Scientist: The target is an L,D-TPase catalytic domain-containing protein from Bacillota.

Target sequence: MNPIPQRKIMIRRSSRQIELYDGNQLLACYPCAVGKNATPTPLGNYAVSTKVINPGGAFGTRWLGLSLPDYGIHGTNKPSSIGTQASLGCIRMHNHHVEALYNQVGVGTPVVITE

Starting nanobody: EVQLVESGGGVVQPGRSLRLSCAASGFRVSVGAMHWVRQAPGKGLEWIGNIWMSGRKKYNPSLKSLVTISRDDSTNTLYLQMNSLRAEDTAIYYCARQDFDGGFSLGDFDYWGKGTLVTVSS

Modelled complex:
């Protein structure tokens, strides 16, 4: 495996923020929704496993699946939920934000979910 | 607008196999959860099984040996394969969609198809 500078997604569960890095450089920070207290977004080190355009419905315009099965970063049809603990564990973003993120990351991009 | 359209039903002899299709539009079958449910004449709804976005599946234990759920992401279509059909498998078969944004299964189905009738009769 060749070490190549690469992008990384950091999700701050307590502040409901998603950050995009290139190496140590912060490229963007977006508000997000995370899981409810009863169905919390699991902390951990993951990677983007799948990418889907226009998943529709509650998932909005983009889906970035995680290496954790059945979890992902996605858009929304409930934009008022952004910034809150509203999901069953996935990470929701405004559609225009997840569209931007989708274009800047690929399968294999590290995704770290912390407090 | 979300739509689910089941097809492939009809009259079939006992002991035969049948594959039902569920064509989806307005969303991707590869994201969220998809279910098959049936209702025999005069009976309540009976859950058959599901397939989750990861591809993992779960079946009603009483039907597990007789059915297989699959999907084709490229055609956005859900399938139910049924084998060794019996008269008691006569029912309206529905596909259903759950907009499930996490690893937990909660609540009712968000969208339903209109159903396709399967009659198992000699």
């Amino acid at each position: 495996m060749n070490p190549i500078p690469q992008r990384k997604i950091m999700i701050r569960r307590s502040s409901r923020q998603i950050e995009l890095y290139d190496g140590n450089q912060l490229l963007a920070c977006y508000p997000c929704a995370v899981g409810k207290n009863a169905t919390p977004t699991p902390l951990g080190n993951y990677a983007v496993s799948t990418k889907v355009i226009n998943p529709g419905g509650a998932f909005g315009t983009r889906w970035l699946g995680l290496s954790l099965p059945d979890y992902g970063i996605h858009g929304t049809n409930k934009p008022s939920s952004i910034g809150t603990q509203a999901s069953l564990g996935c990470i929701r973003m405004h559609n225009h934000h997840v569209e931007a993120l989708y274009n800047q990351v690929g399968v294999g991009t590290p995704v770290v979910i912390t407090e | 607008e979300v739509q689910l359209v089941e097809s492939g039903g009809g009259v079939v002899q006992p002991g035969r196999s049948l594959r039902l299709s569920c064509a989806a539009s307005g969303f991707r079958v590869s994201v969220g959860a998809m279910h098959w449910v049936r209702q025999a004449p005069g009976k309540g709804l009976e859950w058959i099984g599901n397939i989750w976005m990861s591809g993992r599946k779960k079946y009603n234990p009483s039907l597990k040996s007789l059915v297989t759920i699959s999907r084709d992401d490229s055609t956005n279509t859900l399938y139910l394969q049924m084998n060794s059909l019996r008269a008691e498998d006569t029912a309206i078969y529905y596909c259903a969609r759950q907009d499930f944004d996490g690893g937990f299964s909660l609540g009712d189905f968000d969208y339903w198809g209109k159903g396709t009738l399967v009659t198992v009769s000699s």

Nothing here is measured; all structures and effects on binding are a model's predictions.

What does the nanobody substitution D101I do?

Colleague: It is expected to hurt badly. In CDR3, D101 forms a salt bridge with target R92, rests against target H74, S87 and C90, and makes backbone hydrogen bonds with the target's L88–C90 loop. Isoleucine cannot supply that negative charge, which may be why the variant has no reliable pose.

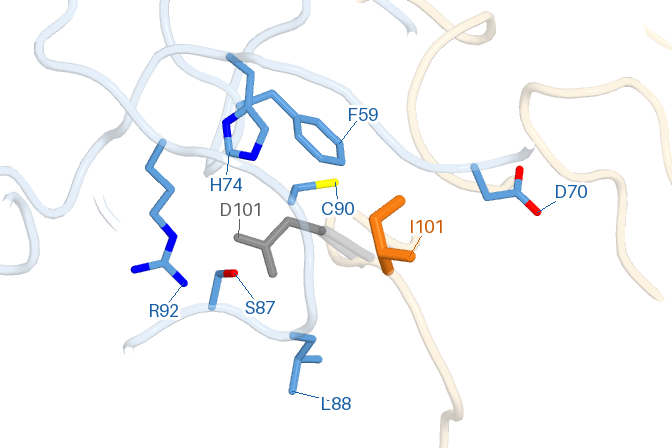
D101I is shown near target H74, C90 and R92, with the old side chain gray, the new one orange and target residues blue. Here and below, any dashes link polar atoms that lie close in one sampled model; the text follows the consensus of the predictions, so the two can differ.

Scientist: What about V31I+D101E?

Colleague: That variant is predicted to bind far worse. V31, in CDR1, sits in a hydrophobic patch of target V52, P55, F59 and W63. Both substitutions keep the chemistry but add a carbon, so either could spoil a close fit, though the new contacts are uncertain.

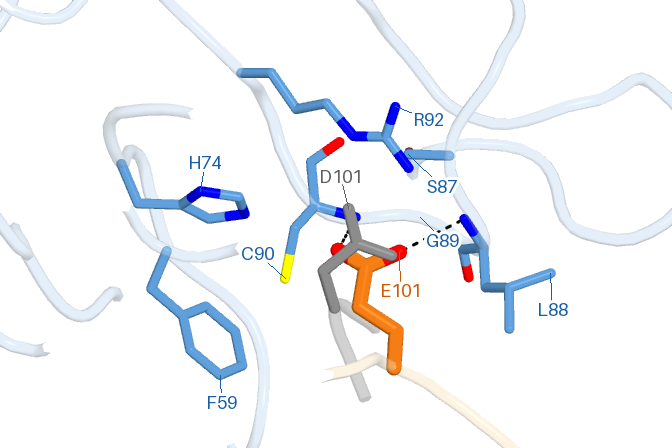
D101E is shown with target H74, L88 and R92.

Scientist: And D101E+G102A?

Colleague: A predicted loss, with no dependable placement. Binder G102 only grazes target D70, Y71 and the L88–C90 loop. Glutamate may be too long, or alanine may restrict a turn that glycine allows.

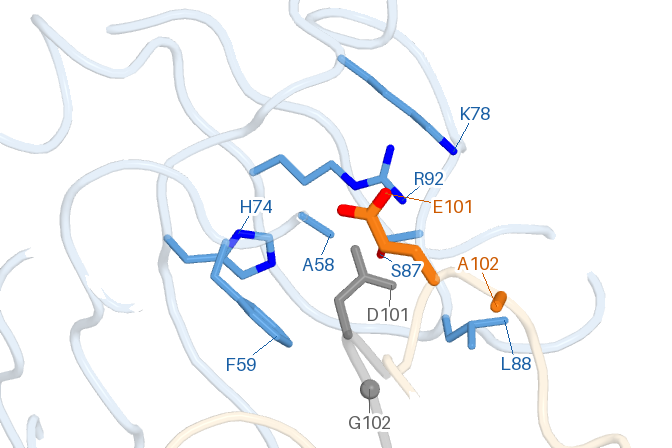
D101E+G102A is laid onto the earlier pose beside target F59, H74 and R92.

Scientist: How does M53L fare in CDR2?

Colleague: It is predicted to bind much more weakly. M53 lies against target W63 and D70, and its backbone hydrogen-bonds to D70. The leucine variant cannot be placed with confidence; perhaps a branched side chain fits poorly where flexible methionine does.

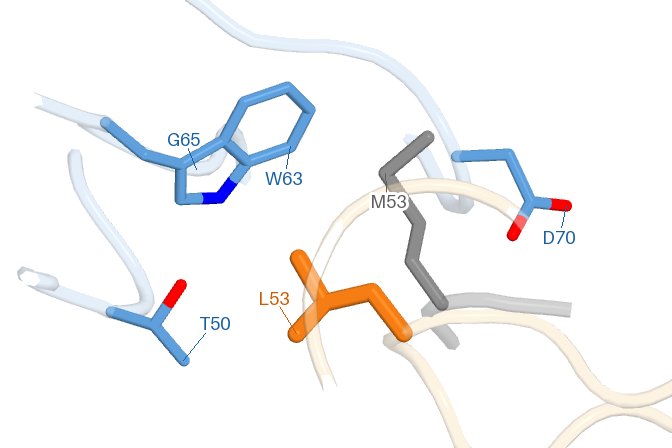
M53L appears beside target W63 and D70.

Scientist: What happens with S54M+D99N?

Colleague: A large predicted loss. Binder S54 touches target P69 and hydrogen-bonds to D70, while binder D99 contacts target F59 and bonds to the backbone of A58. The new pose is unclear, and losing either the small hydroxyl side chain or the negative charge could be responsible.

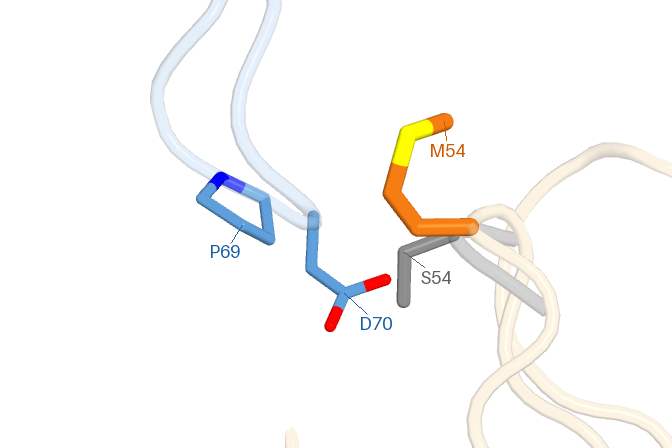
S54M is overlaid on the earlier pose near target P69 and D70.

Scientist: What does G103K do in CDR3?

Colleague: It is predicted to bind better, and replaces the starting design as the current lead. Glycine's backbone hydrogen-bonds to target Y71; lysine instead leans on target T39 and makes a backbone bond with target L88. Binder D101 also gains a hydrogen bond to target H74. With no new salt bridge, the benefit may come from how the loop sits.

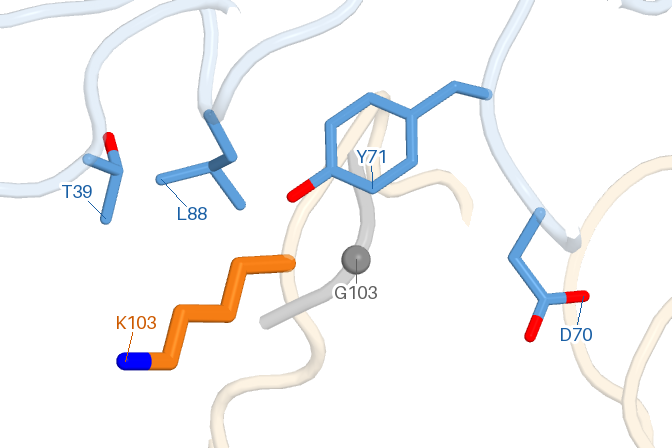
G103K is shown among target T39, Y71 and L88.

Scientist: On that background, what about D101G?

Colleague: It is expected to hurt greatly, and leaves no trustworthy pose. Glycine could in principle keep the backbone bonds to the target loop, so the result suggests that aspartate's side chain matters, through its bonds to target H74 and R92 or by limiting flexibility.

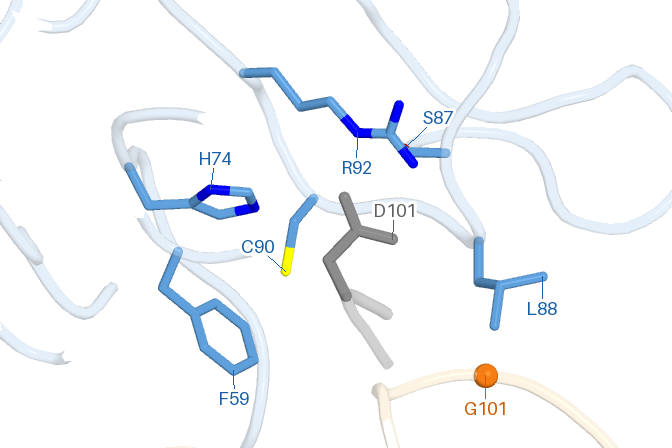
D101G is laid onto the earlier pose near target H74, C90 and R92.

Scientist: And M53Y+D101V?

Colleague: This pair is predicted to bind far more weakly. Tyrosine puts a bulky ring where methionine meets target W63 and D70, and valine removes the charge facing target R92. Either could be the cause, and the resulting contacts are unresolved.

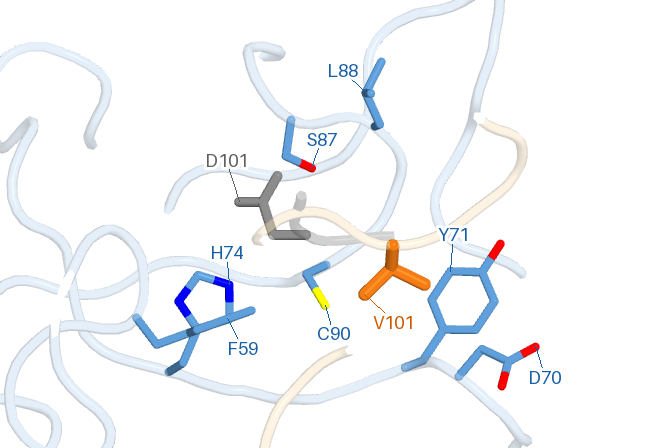
D101V is drawn with target F59, H74 and C90.

Scientist: How about R28F+V31P in CDR1?

Colleague: The predicted loss is large, and the binding geometry uncertain. Both original residues touch target V52 and P55, and R28 shares a backbone hydrogen bond with P55. Proline might distort the loop, or phenylalanine might fit badly.

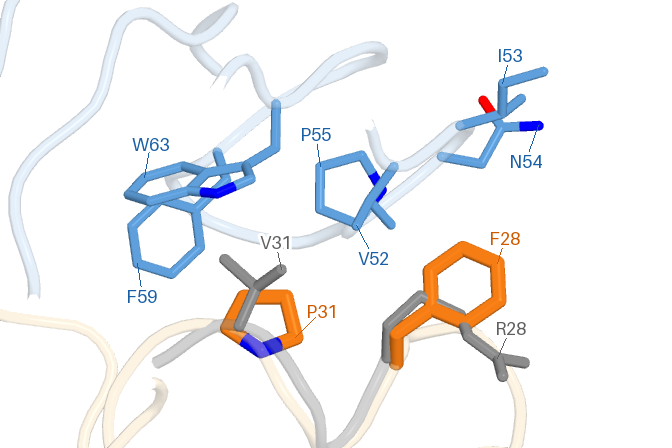
R28F+V31P is superposed on the earlier pose beside target V52, P55, F59 and W63.

Scientist: What does D101M do?

Colleague: It is predicted to bind worse. Methionine contacts target D70 and C90, but loses aspartate's salt bridge and hydrogen bonds. Binder F100 loses its packing and K103 its backbone bond with target L88, while S54 loses its backbone bond to target D70. Binder R97 gains contacts with target P55, G56 and F59, apparently too little to compensate.

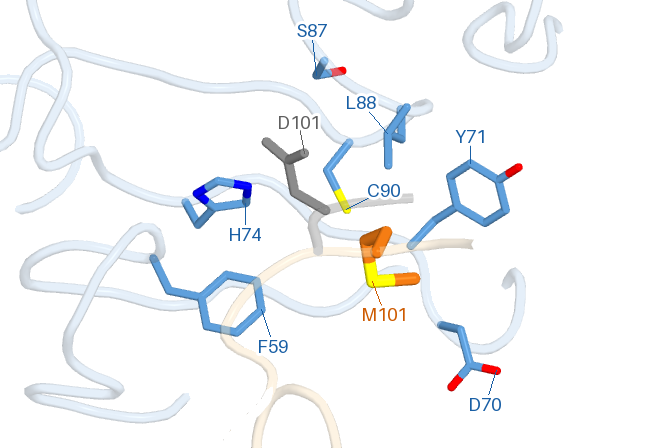
D101M appears among target D70, H74 and C90.

Scientist: And F100V+D101M?

Colleague: Together they are expected to hurt severely. Besides removing the aspartate, this shrinks the binder residue lying against target L88. Phenylalanine may matter more once D101 is gone, but without a reliable pose that is tentative.

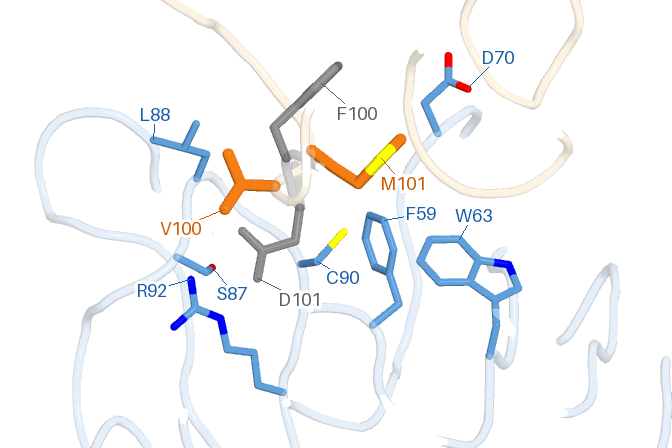
F100V+D101M is shown with target F59, L88 and R92.

Scientist: What about F100T+F104Y?

Colleague: A predicted gain, and both join G103K in the current lead. T100 only brushes target F59 and L88, giving up phenylalanine's packing against L88. Binder position 104 has no consistent target contact just before or after this change, so the contacts don't explain the gain.

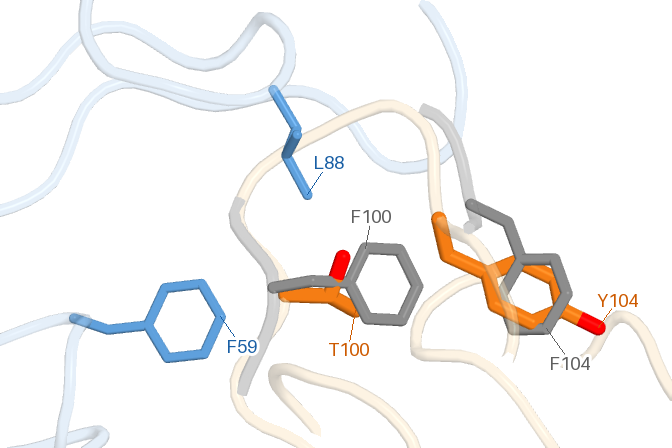
F100T+F104Y is drawn with target F59 and L88.

Scientist: How does V31L+G102S fare?

Colleague: It is predicted to bind much worse, with no convincing pose. Leucine enlarges the residue in the hydrophobic patch around target W63, and serine adds a side chain beside the target's L88–C90 loop. Crowding at either site is plausible.

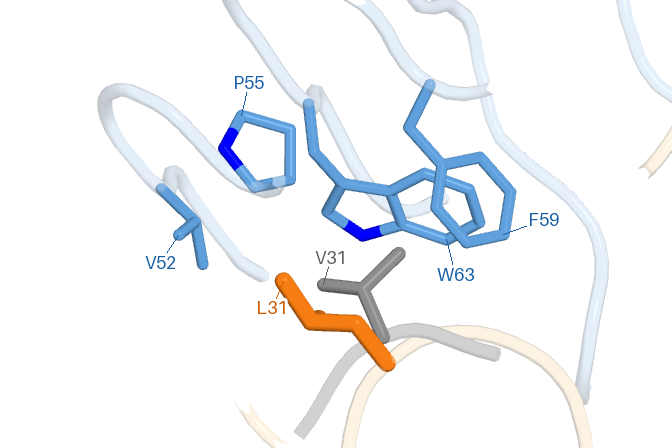
V31L is shown with target V52, P55, F59 and W63.

Scientist: And D99Y?

Colleague: That is expected to hurt. Tyrosine still touches target A58 and F59 but loses the hydrogen bond to A58's backbone. Binder D101 also loses its packing against target F59 and H74 and a hydrogen bond to L88. The larger ring seems to disturb that nearby site, despite new contacts from binder R97 and K103.

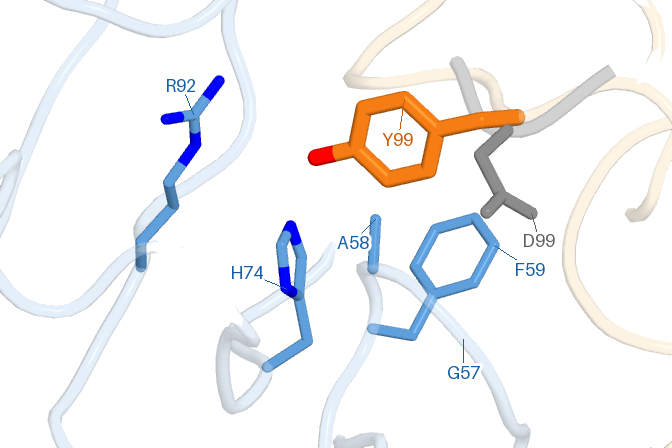
D99Y appears beside target A58, F59 and H74.

Scientist: What happens with R28W+R97V?

Colleague: A large predicted loss. Tryptophan adds bulk where R28 meets target V52 and P55, while valine shortens a CDR3 arginine that only skims target P55 and F59. The variant's placement is uncertain, and neither substitution can be blamed alone.

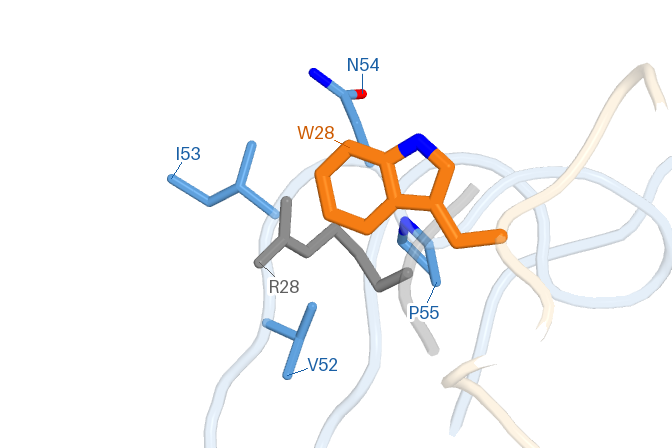
R28W is drawn near target V52, N54 and P55.

Scientist: What about R28L+K103M?

Colleague: It is predicted to bind far more weakly. L28 keeps the packing and backbone bond with target P55 but loses target V52, and M103 retains lysine's contacts with target T39 and L88. Two positive charges disappear, but the contacts alone don't explain so large a loss.

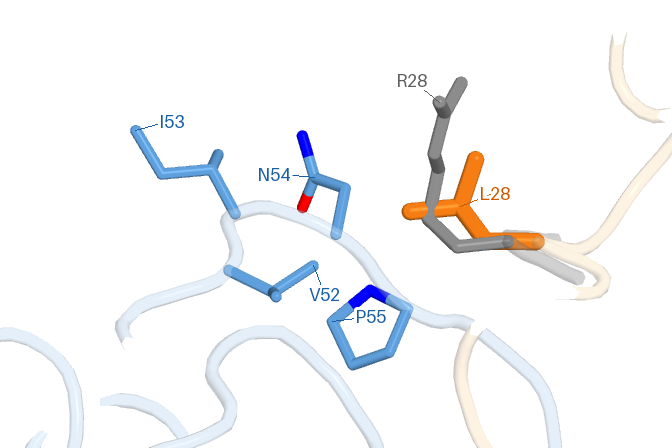
R28L is shown near target V52 and P55.

Scientist: And R28A+S105L?

Colleague: This variant is predicted to bind more tightly and becomes the current lead. A28 also keeps target P55 and loses V52, suggesting that the backbone bond needs no long side chain. Binder position 105 has no stable target contact either way. Nearby, K103 trades target T39 and L88 for Y71, and Y104 settles against T39. That rearrangement may help, but the two substitutions' effects cannot be separated.

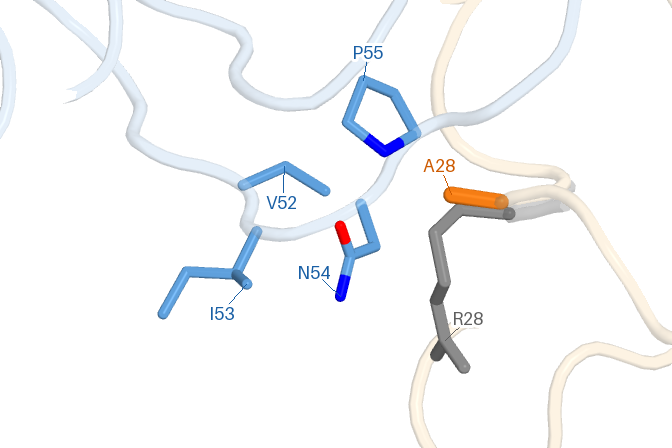
R28A appears with target V52 and P55.

Scientist: How does R97L+D99V do?

Colleague: It is expected to hurt substantially, and no clear pose emerges. Two charged CDR3 residues near target F59 become hydrophobic. Valine, like tyrosine earlier, cannot reproduce aspartate's bond to the target A58 backbone, though losing R97 may also contribute.

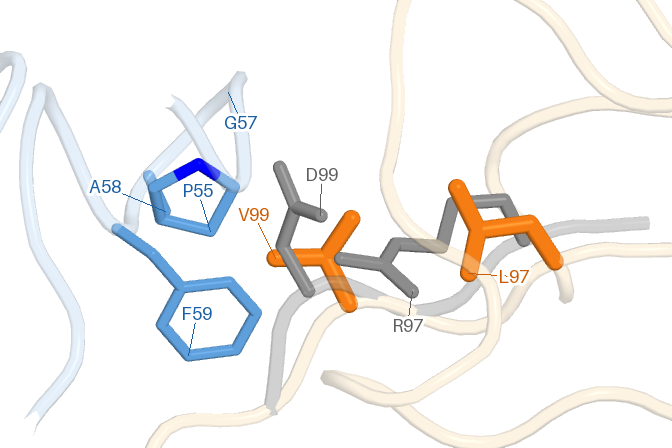
R97L+D99V is shown with target P55, A58 and F59.

Scientist: What does F27L do in CDR1?

Colleague: It is expected to help, and enters the current lead. Phenylalanine only grazes target P55 and G56, and leucine is similarly peripheral, also brushing target N54. However, binder R97 now hydrogen-bonds to the backbones of target P55 and G56 and lies against F59. The smaller residue may give that arginine room to engage.

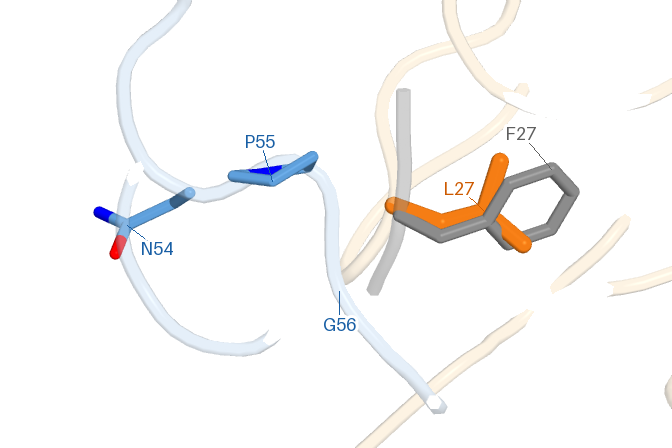
F27L is drawn beside target N54, P55 and G56.

Scientist: Which design is best overall?

Colleague: The one carrying F27L+R28A+F100T+G103K+F104Y+S105L. It is predicted to bind far better than the start, with a confidently modelled interface.

Final sequence: EVQLVESGGGVVQPGRSLRLSCAASGLAVSVGAMHWVRQAPGKGLEWIGNIWMSGRKKYNPSLKSLVTISRDDSTNTLYLQMNSLRAEDTAIYYCARQDTDGKYLLGDFDYWGKGTLVTVSS

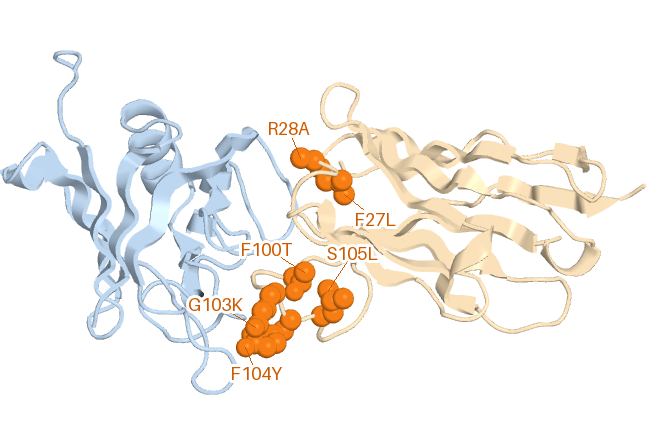
The whole final complex is shown with the target pale blue, the binder pale orange and side chains that differ from the start as orange spheres.

Scientist: So what does this target want from a binder?

Colleague: The predictions favor aspartate at binder position 101, pairing with target R92 while its backbone bonds to the L88–C90 loop. They also favor flexible M53 against target W63, and D99 bonding to the target A58 backbone. Compact, hydrophobic V31 occupies the patch around target F59 and W63, while binder W52, S54 and R56 meet target D70 with packing, hydrogen bonds and a salt bridge.

The predicted gains come from around this core. Lysine is favored over glycine at 103 and leucine over phenylalanine at 27, the latter accompanied by R97 bonding to the target backbone. Binder A28 with L105, and T100 with Y104, are supported only as pairs.

The predictions argue against replacing D101, even with glutamate in the combinations seen, and against M53L or D99Y. Variants altering binder V31, S54, R97 or G102, or placing a large hydrophobic residue at 28, are also predicted to bind worse, although each carries a second substitution that may share the blame.